Biochemist: The target is a DUF2829 domain-containing protein from the Rhizobium/Agrobacterium group, possibly just one domain of it, and we start from a 63-residue minibinder.

Target: MAERQKTFGEALEALMGGQCVRRAGWNGKGMFVYRHVFAPAAVPGIVLDGSAVSFASTFVLFTAQKVHQPGWNASQPDMHATDWEILSAVDILASQV

Starting binder: PSFEEIVEAGFRAYMHWLSEGIDDREAFDIVMLPAARAAYGENAGREFQELRRRVYELAEAAQ

Where does the binder sit?

Structural biologist: Its first two helices lie against a largely nonpolar stretch near the target's C-terminus, including A89, V90, I92, L93, Q96 and V97, and against F62, K66 and H68 on the target's strands. All structures and outcomes here are computed rather than measured, so real binding may differ. Each variant is compared with the best design so far, the template.

Biochemist: What happens to binding in the P1E variant?

Structural biologist: It is predicted to go up. Proline at the binder's N-terminus only rests against target V90. Glutamate keeps that contact, reaches A89, and hydrogen-bonds to S88 and the backbone of A89 and V90, while binder A9 also settles against V90. Backbone NH groups at the start of a helix often lack partners, so the carboxylate probably caps this target helix. P1E enters the template.

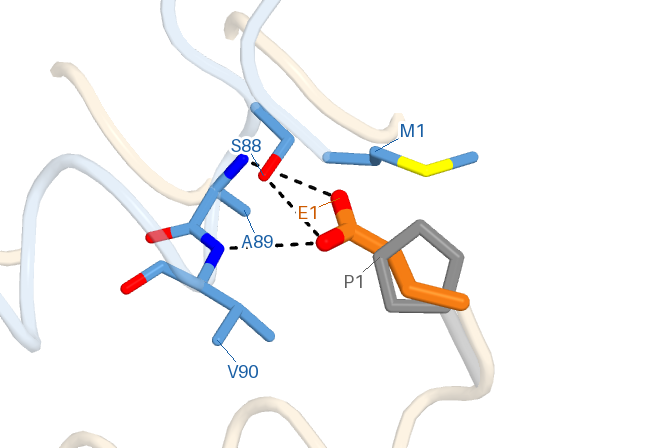
P1E beside target S88, A89 and V90, with the old side chain gray, the new one orange and target residues blue. Throughout, dashed lines are the polar contacts of just the one model drawn; the description keeps to bonds found in a majority of the models.

Biochemist: What does R12Y do to the binder's affinity for the target?

Structural biologist: Nothing meaningful, in the prediction. Arginine in the binder's first helix only grazes target V97. Tyrosine lies against it more fully, but covering this terminal residue seems to be worth little. R12 stays.

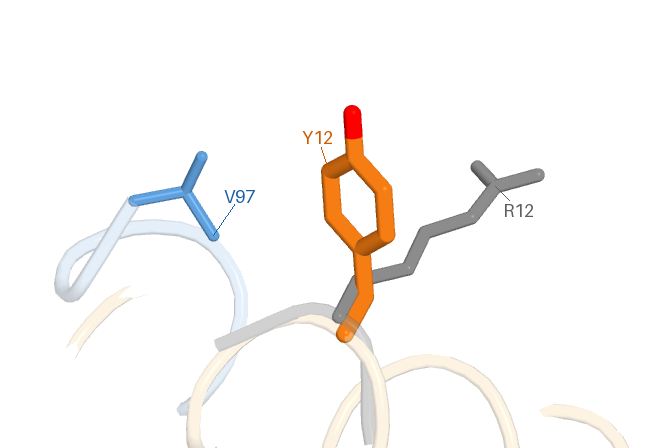
R12Y with target V97.

Biochemist: Should A38L be considered a gain-of-binding variant?

Structural biologist: No, it is expected to lose binding. Alanine in the second helix sits lightly among target L87, S88, A89 and I92, whereas leucine presses on S88. The larger side chain may crowd the approach to the target helix, so we keep alanine.

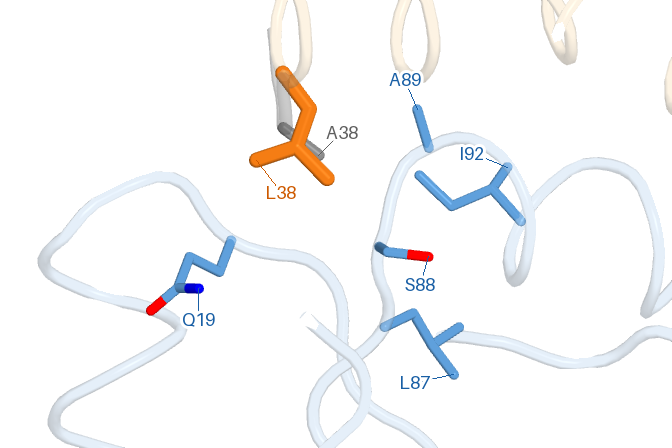
A38L near target L87, S88, A89 and I92.

Biochemist: What happens to binding with A35D?

Structural biologist: It likely falls sharply. Binder A35, also in the second helix, nestles against target A89, I92 and L93, and with aspartate there is no reliable model of the complex. I infer that this snug, nonpolar spot suits neither extra bulk nor a charge stripped of water.

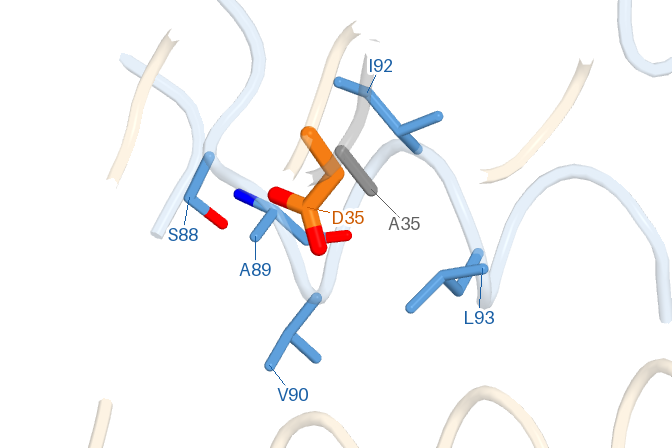
A35D laid onto the template's pose, near target A89, I92 and L93.

Biochemist: What does R12K do to affinity?

Structural biologist: Predicted affinity holds steady. Lysine keeps the positive charge and skims target V97 just as arginine does, so the template is unchanged.

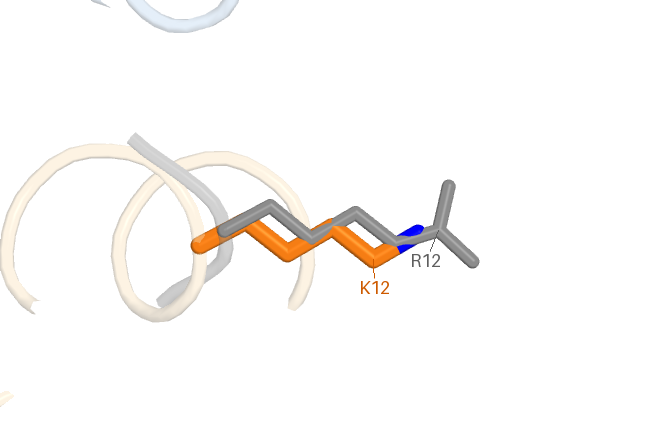
R12K, with no target residue close enough to be drawn.

Biochemist: Is the combination of I6L, G10M and A39Y a gain-of-binding variant?

Structural biologist: No, the prediction is a large loss. In the template's first helix, I6 lies against target A89 and G10 just reaches L93, while A39 in the second helix brushes A89. The variant has no dependable placement. Methionine and tyrosine could overfill the space around the target helix, but no single mutation can be blamed.

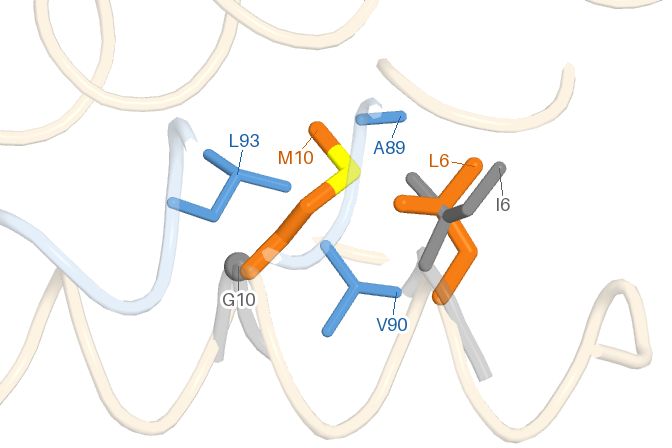
I6L and G10M laid onto the template's pose, near target A89, V90 and L93.

Biochemist: What happens to binding in the A35R variant?

Structural biologist: It is expected to drop steeply. Alanine's close fit with target A89, I92 and L93 gives way to an uncertain pose. Since both charges fare badly here, the likely trouble is putting something larger and polar into a tight, greasy space.

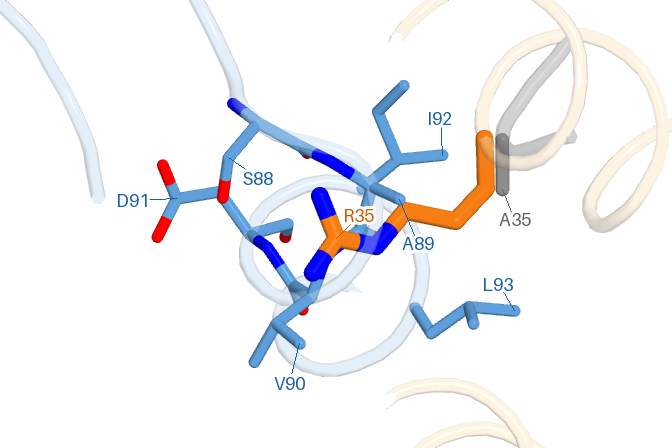
A35R laid onto the template's pose, near target A89, I92 and L93.

Biochemist: What does W17Y do to affinity?

Structural biologist: Nothing much, as modelled. Tryptophan in the first helix touches target F62, K66 and Q96 and hydrogen-bonds to Q96. Tyrosine loses F62 but keeps the rest. Meanwhile binder F28 and M32 meet target L93, and binder V31 meets Q96, which may compensate. W17 remains.

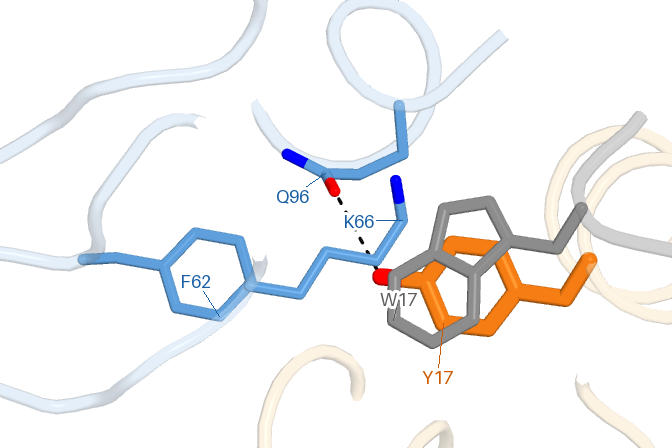
W17Y with target F62, K66 and Q96.

Biochemist: Does R12G count as a gain of binding?

Structural biologist: No, it is predicted to be neutral, and R12 is retained. Glycine, like arginine, is only marginally in contact with target V97. Even removing the side chain hardly matters, which suggests that this position contributes little.

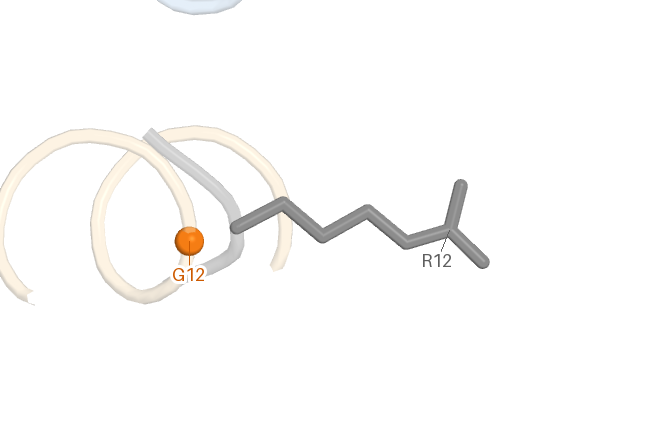
R12G, with no target residue near enough to appear.

Biochemist: What happens to binding with I30L?

Structural biologist: It likely stays put. Both isomers lean on target H68 from the binder's second helix, offering similar nonpolar surface, so the template stands.

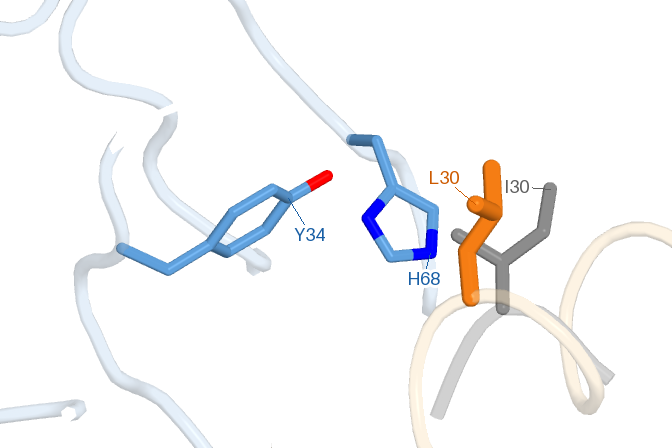
I30L with target Y34 and H68.

Biochemist: What do E5L, A9S and A35Q together do to affinity?

Structural biologist: They lower it greatly in the prediction. In the template, E5 grazes target V90, A9 sits against V90 and L93, and A35 fits against A89, I92 and L93. The variant cannot be placed with confidence. Glutamine at 35 is a suspect, given the aspartate and arginine results, but either first-helix mutation could contribute.

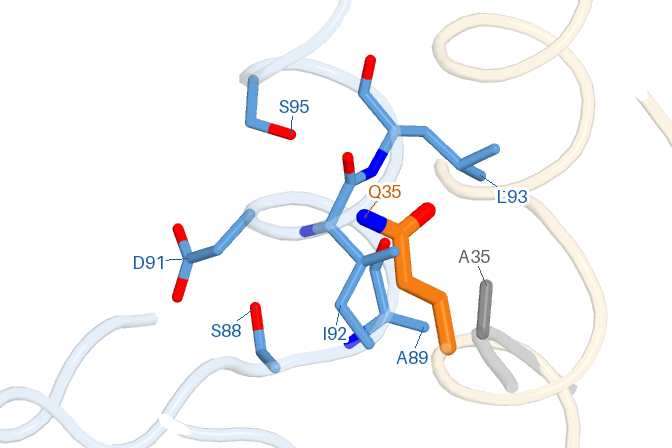
A35Q laid onto the template's pose, near target A89, I92 and L93.

Biochemist: Should I22V be considered a gain-of-binding variant?

Structural biologist: No, computed binding is about the same. This residue in the loop after the first helix rests on target K66, and valine still does so with one carbon fewer. We stay with isoleucine.

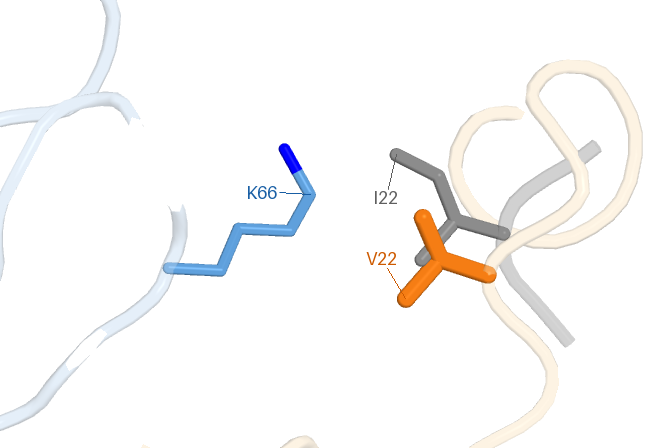
I22V with target K66.

Biochemist: What happens to binding when I30E, V31L and E42L are combined?

Structural biologist: It is predicted to rise. Glutamate at 30 maintains isoleucine's contact with target H68. Next door, valine touches only target F62, whereas leucine also reaches F32, L93 and Q96. Loop residue 42 goes from no steady contact to a light touch on target G18. Leucine filling the largely nonpolar space between the target's strands and helix is an appealing explanation, but no mutation is isolated here. All three join the template.

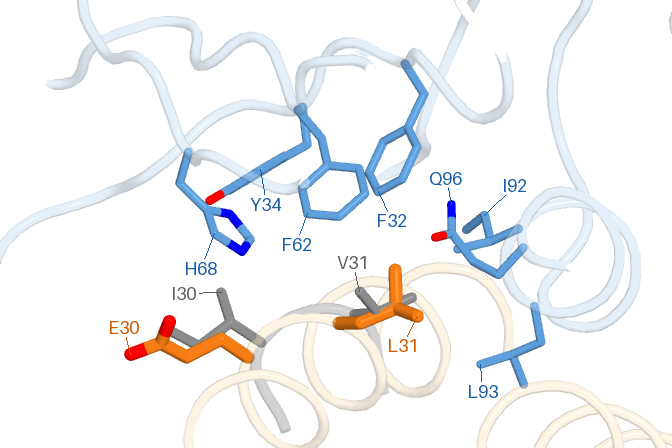
V31L and I30E among target F32, F62, H68, L93 and Q96.

Biochemist: What does E30V then do to affinity?

Structural biologist: It lowers the predicted affinity. Valine still touches target H68, the backbone of binder A27 gains a hydrogen bond to H68, and binder L42 meets target G17, so the contacts don't explain the loss. Valine's shorter reach or poorer helix propensity might matter. E30 stays.

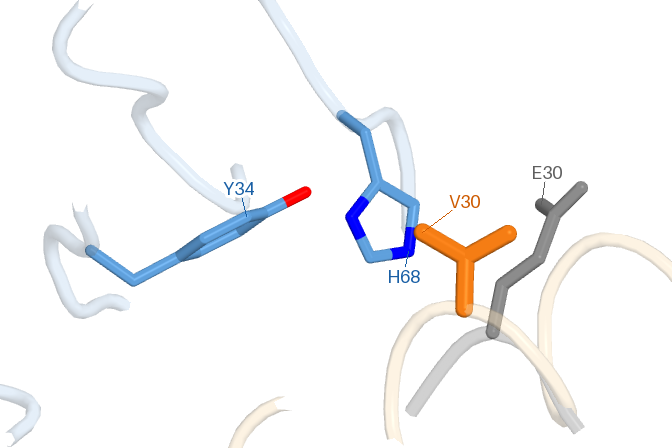
E30V with target Y34 and H68.

Biochemist: Do E1F, A9N and F28L together make a gain-of-binding variant?

Structural biologist: No, they are expected to lose a great deal of binding, and no trustworthy pose emerges. Phenylalanine cannot make E1's hydrogen bonds to target S88, A89 and V90. Asparagine brings a larger, polar group to where A9 meets V90 and L93. F28, in the second helix, only brushes L93 to begin with. Their separate effects are unknown.

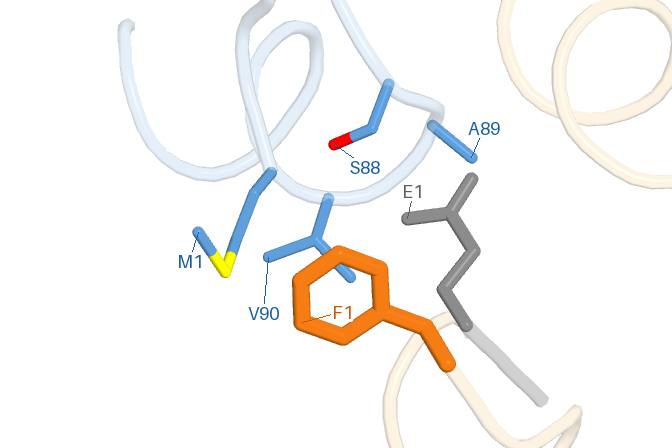
E1F with target S88, A89 and V90.

Biochemist: What happens to binding in the W17D variant?

Structural biologist: It likely stays about level. Tryptophan's contacts with target F62, K66 and Q96 are replaced by a salt bridge to K66, and binder I22 lets go of that lysine. Charge pairing may make up for the lost ring, so this position seems to have more than one solution. The template keeps W17.

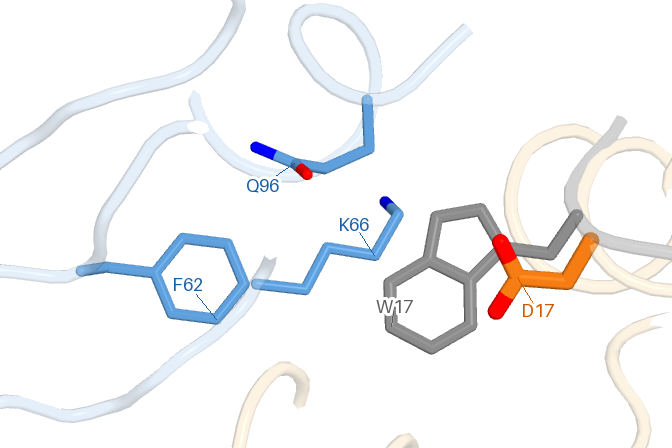
W17D with target F62, K66 and Q96.

Biochemist: What does P34N do to affinity?

Structural biologist: It raises the predicted affinity substantially. Proline, within the second helix, only skims target C20, F32 and I92, while asparagine sits against target C20 and Y34. The binder's A27 backbone now hydrogen-bonds to target H68, L31 reaches H68, and L42 meets G17. In exchange, binder I22, L31 and A35 lose contact with K66, L93 and I92, respectively. Proline lacks the backbone NH a helix needs, so replacing it may let this helix reseat against the strands, though asparagine's own contacts could matter too. P34N goes into the template.

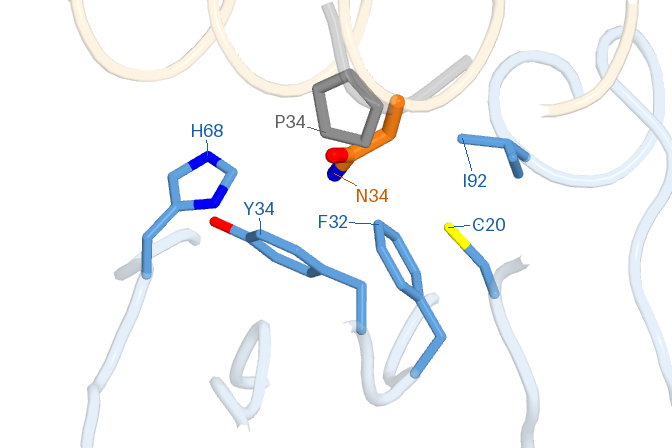
P34N among target C20, F32, Y34, H68 and I92.

Biochemist: Should A13L with E30D and A35W be considered a gain-of-binding variant?

Structural biologist: No, the computed loss is large, and the binder's position becomes uncertain. In the template, A13 in the first helix lightly touches target L93, Q96 and V97, E30 lies against H68, and A35 against A89 and L93. Tryptophan probably cannot fit at 35, but the added bulk at 13 and the shorter acid at 30 may also hurt.

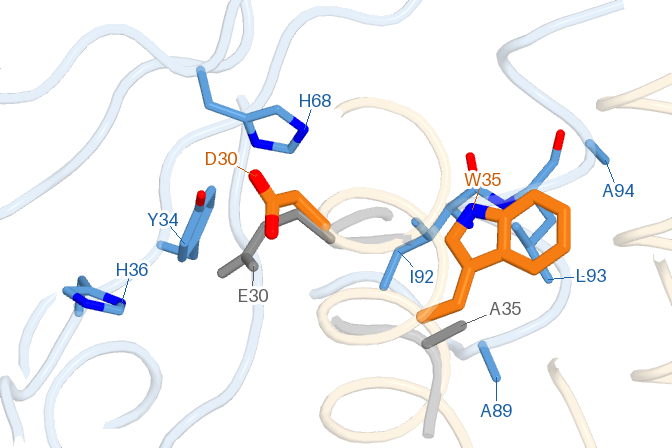
A35W and E30D laid onto the template's pose, near target H68, A89, I92 and L93.

Biochemist: What happens to binding with E1Q?

Structural biologist: It likely holds steady. Glutamine preserves the hydrogen bonds to target S88 and the backbone of A89 and V90, and still rests on V90, though no longer on A89. Hydrogen bonding therefore seems more important here than charge. E1 is kept.

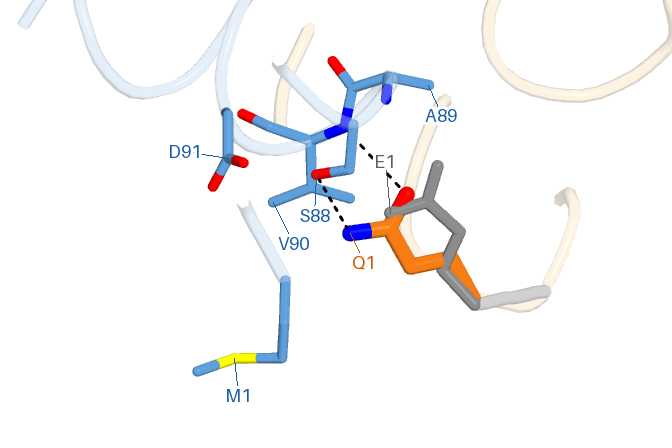
E1Q with target S88, A89 and V90.

Biochemist: Which design comes out best overall?

Structural biologist: The one carrying P1E, I30E, V31L, P34N and E42L. It is predicted to bind far better than the starting design, with a confidently modelled interface.

Final binder: ESFEEIVEAGFRAYMHWLSEGIDDREAFDELMLNAARAAYGLNAGREFQELRRRVYELAEAAQ

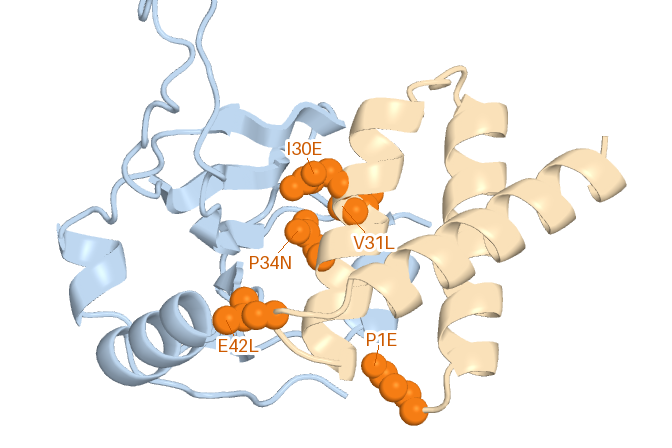
The final complex, with the target pale blue, the binder pale orange and side chains that differ from the start as orange spheres.

Biochemist: So what does this target want from a binder?

Structural biologist: Along its C-terminal helix, the predictions favor a hydrogen-bonding glutamate or glutamine at binder position 1, facing target S88 and the backbone of A89 and V90. They also favor a close nonpolar fit to A89, V90 and L93, supplied by binder I6, A9 and A35. Alanine is preferred at 35 and 38, where charge or bulk at 35 and leucine at 38 are best avoided. Enlarging G10, A13 or A39, or making A9 polar, looks risky, although those mutations appear only in combinations.

Toward the strands, the predictions favor asparagine over proline at 34, against target C20 and Y34, and glutamate over valine at 30, beside H68. The best design also sets L31 against target F32, F62, H68 and Q96, and L42 against G17 and G18, though neither leucine's separate value is known. Position 17 accepts an aromatic ring that hydrogen-bonds to Q96 or an aspartate paired with K66. Position 12 is permissive and 22 tolerates valine, so the modelled interface seems to depend most on capping the target helix, leaving it room, and seating the binder's second helix against the strands.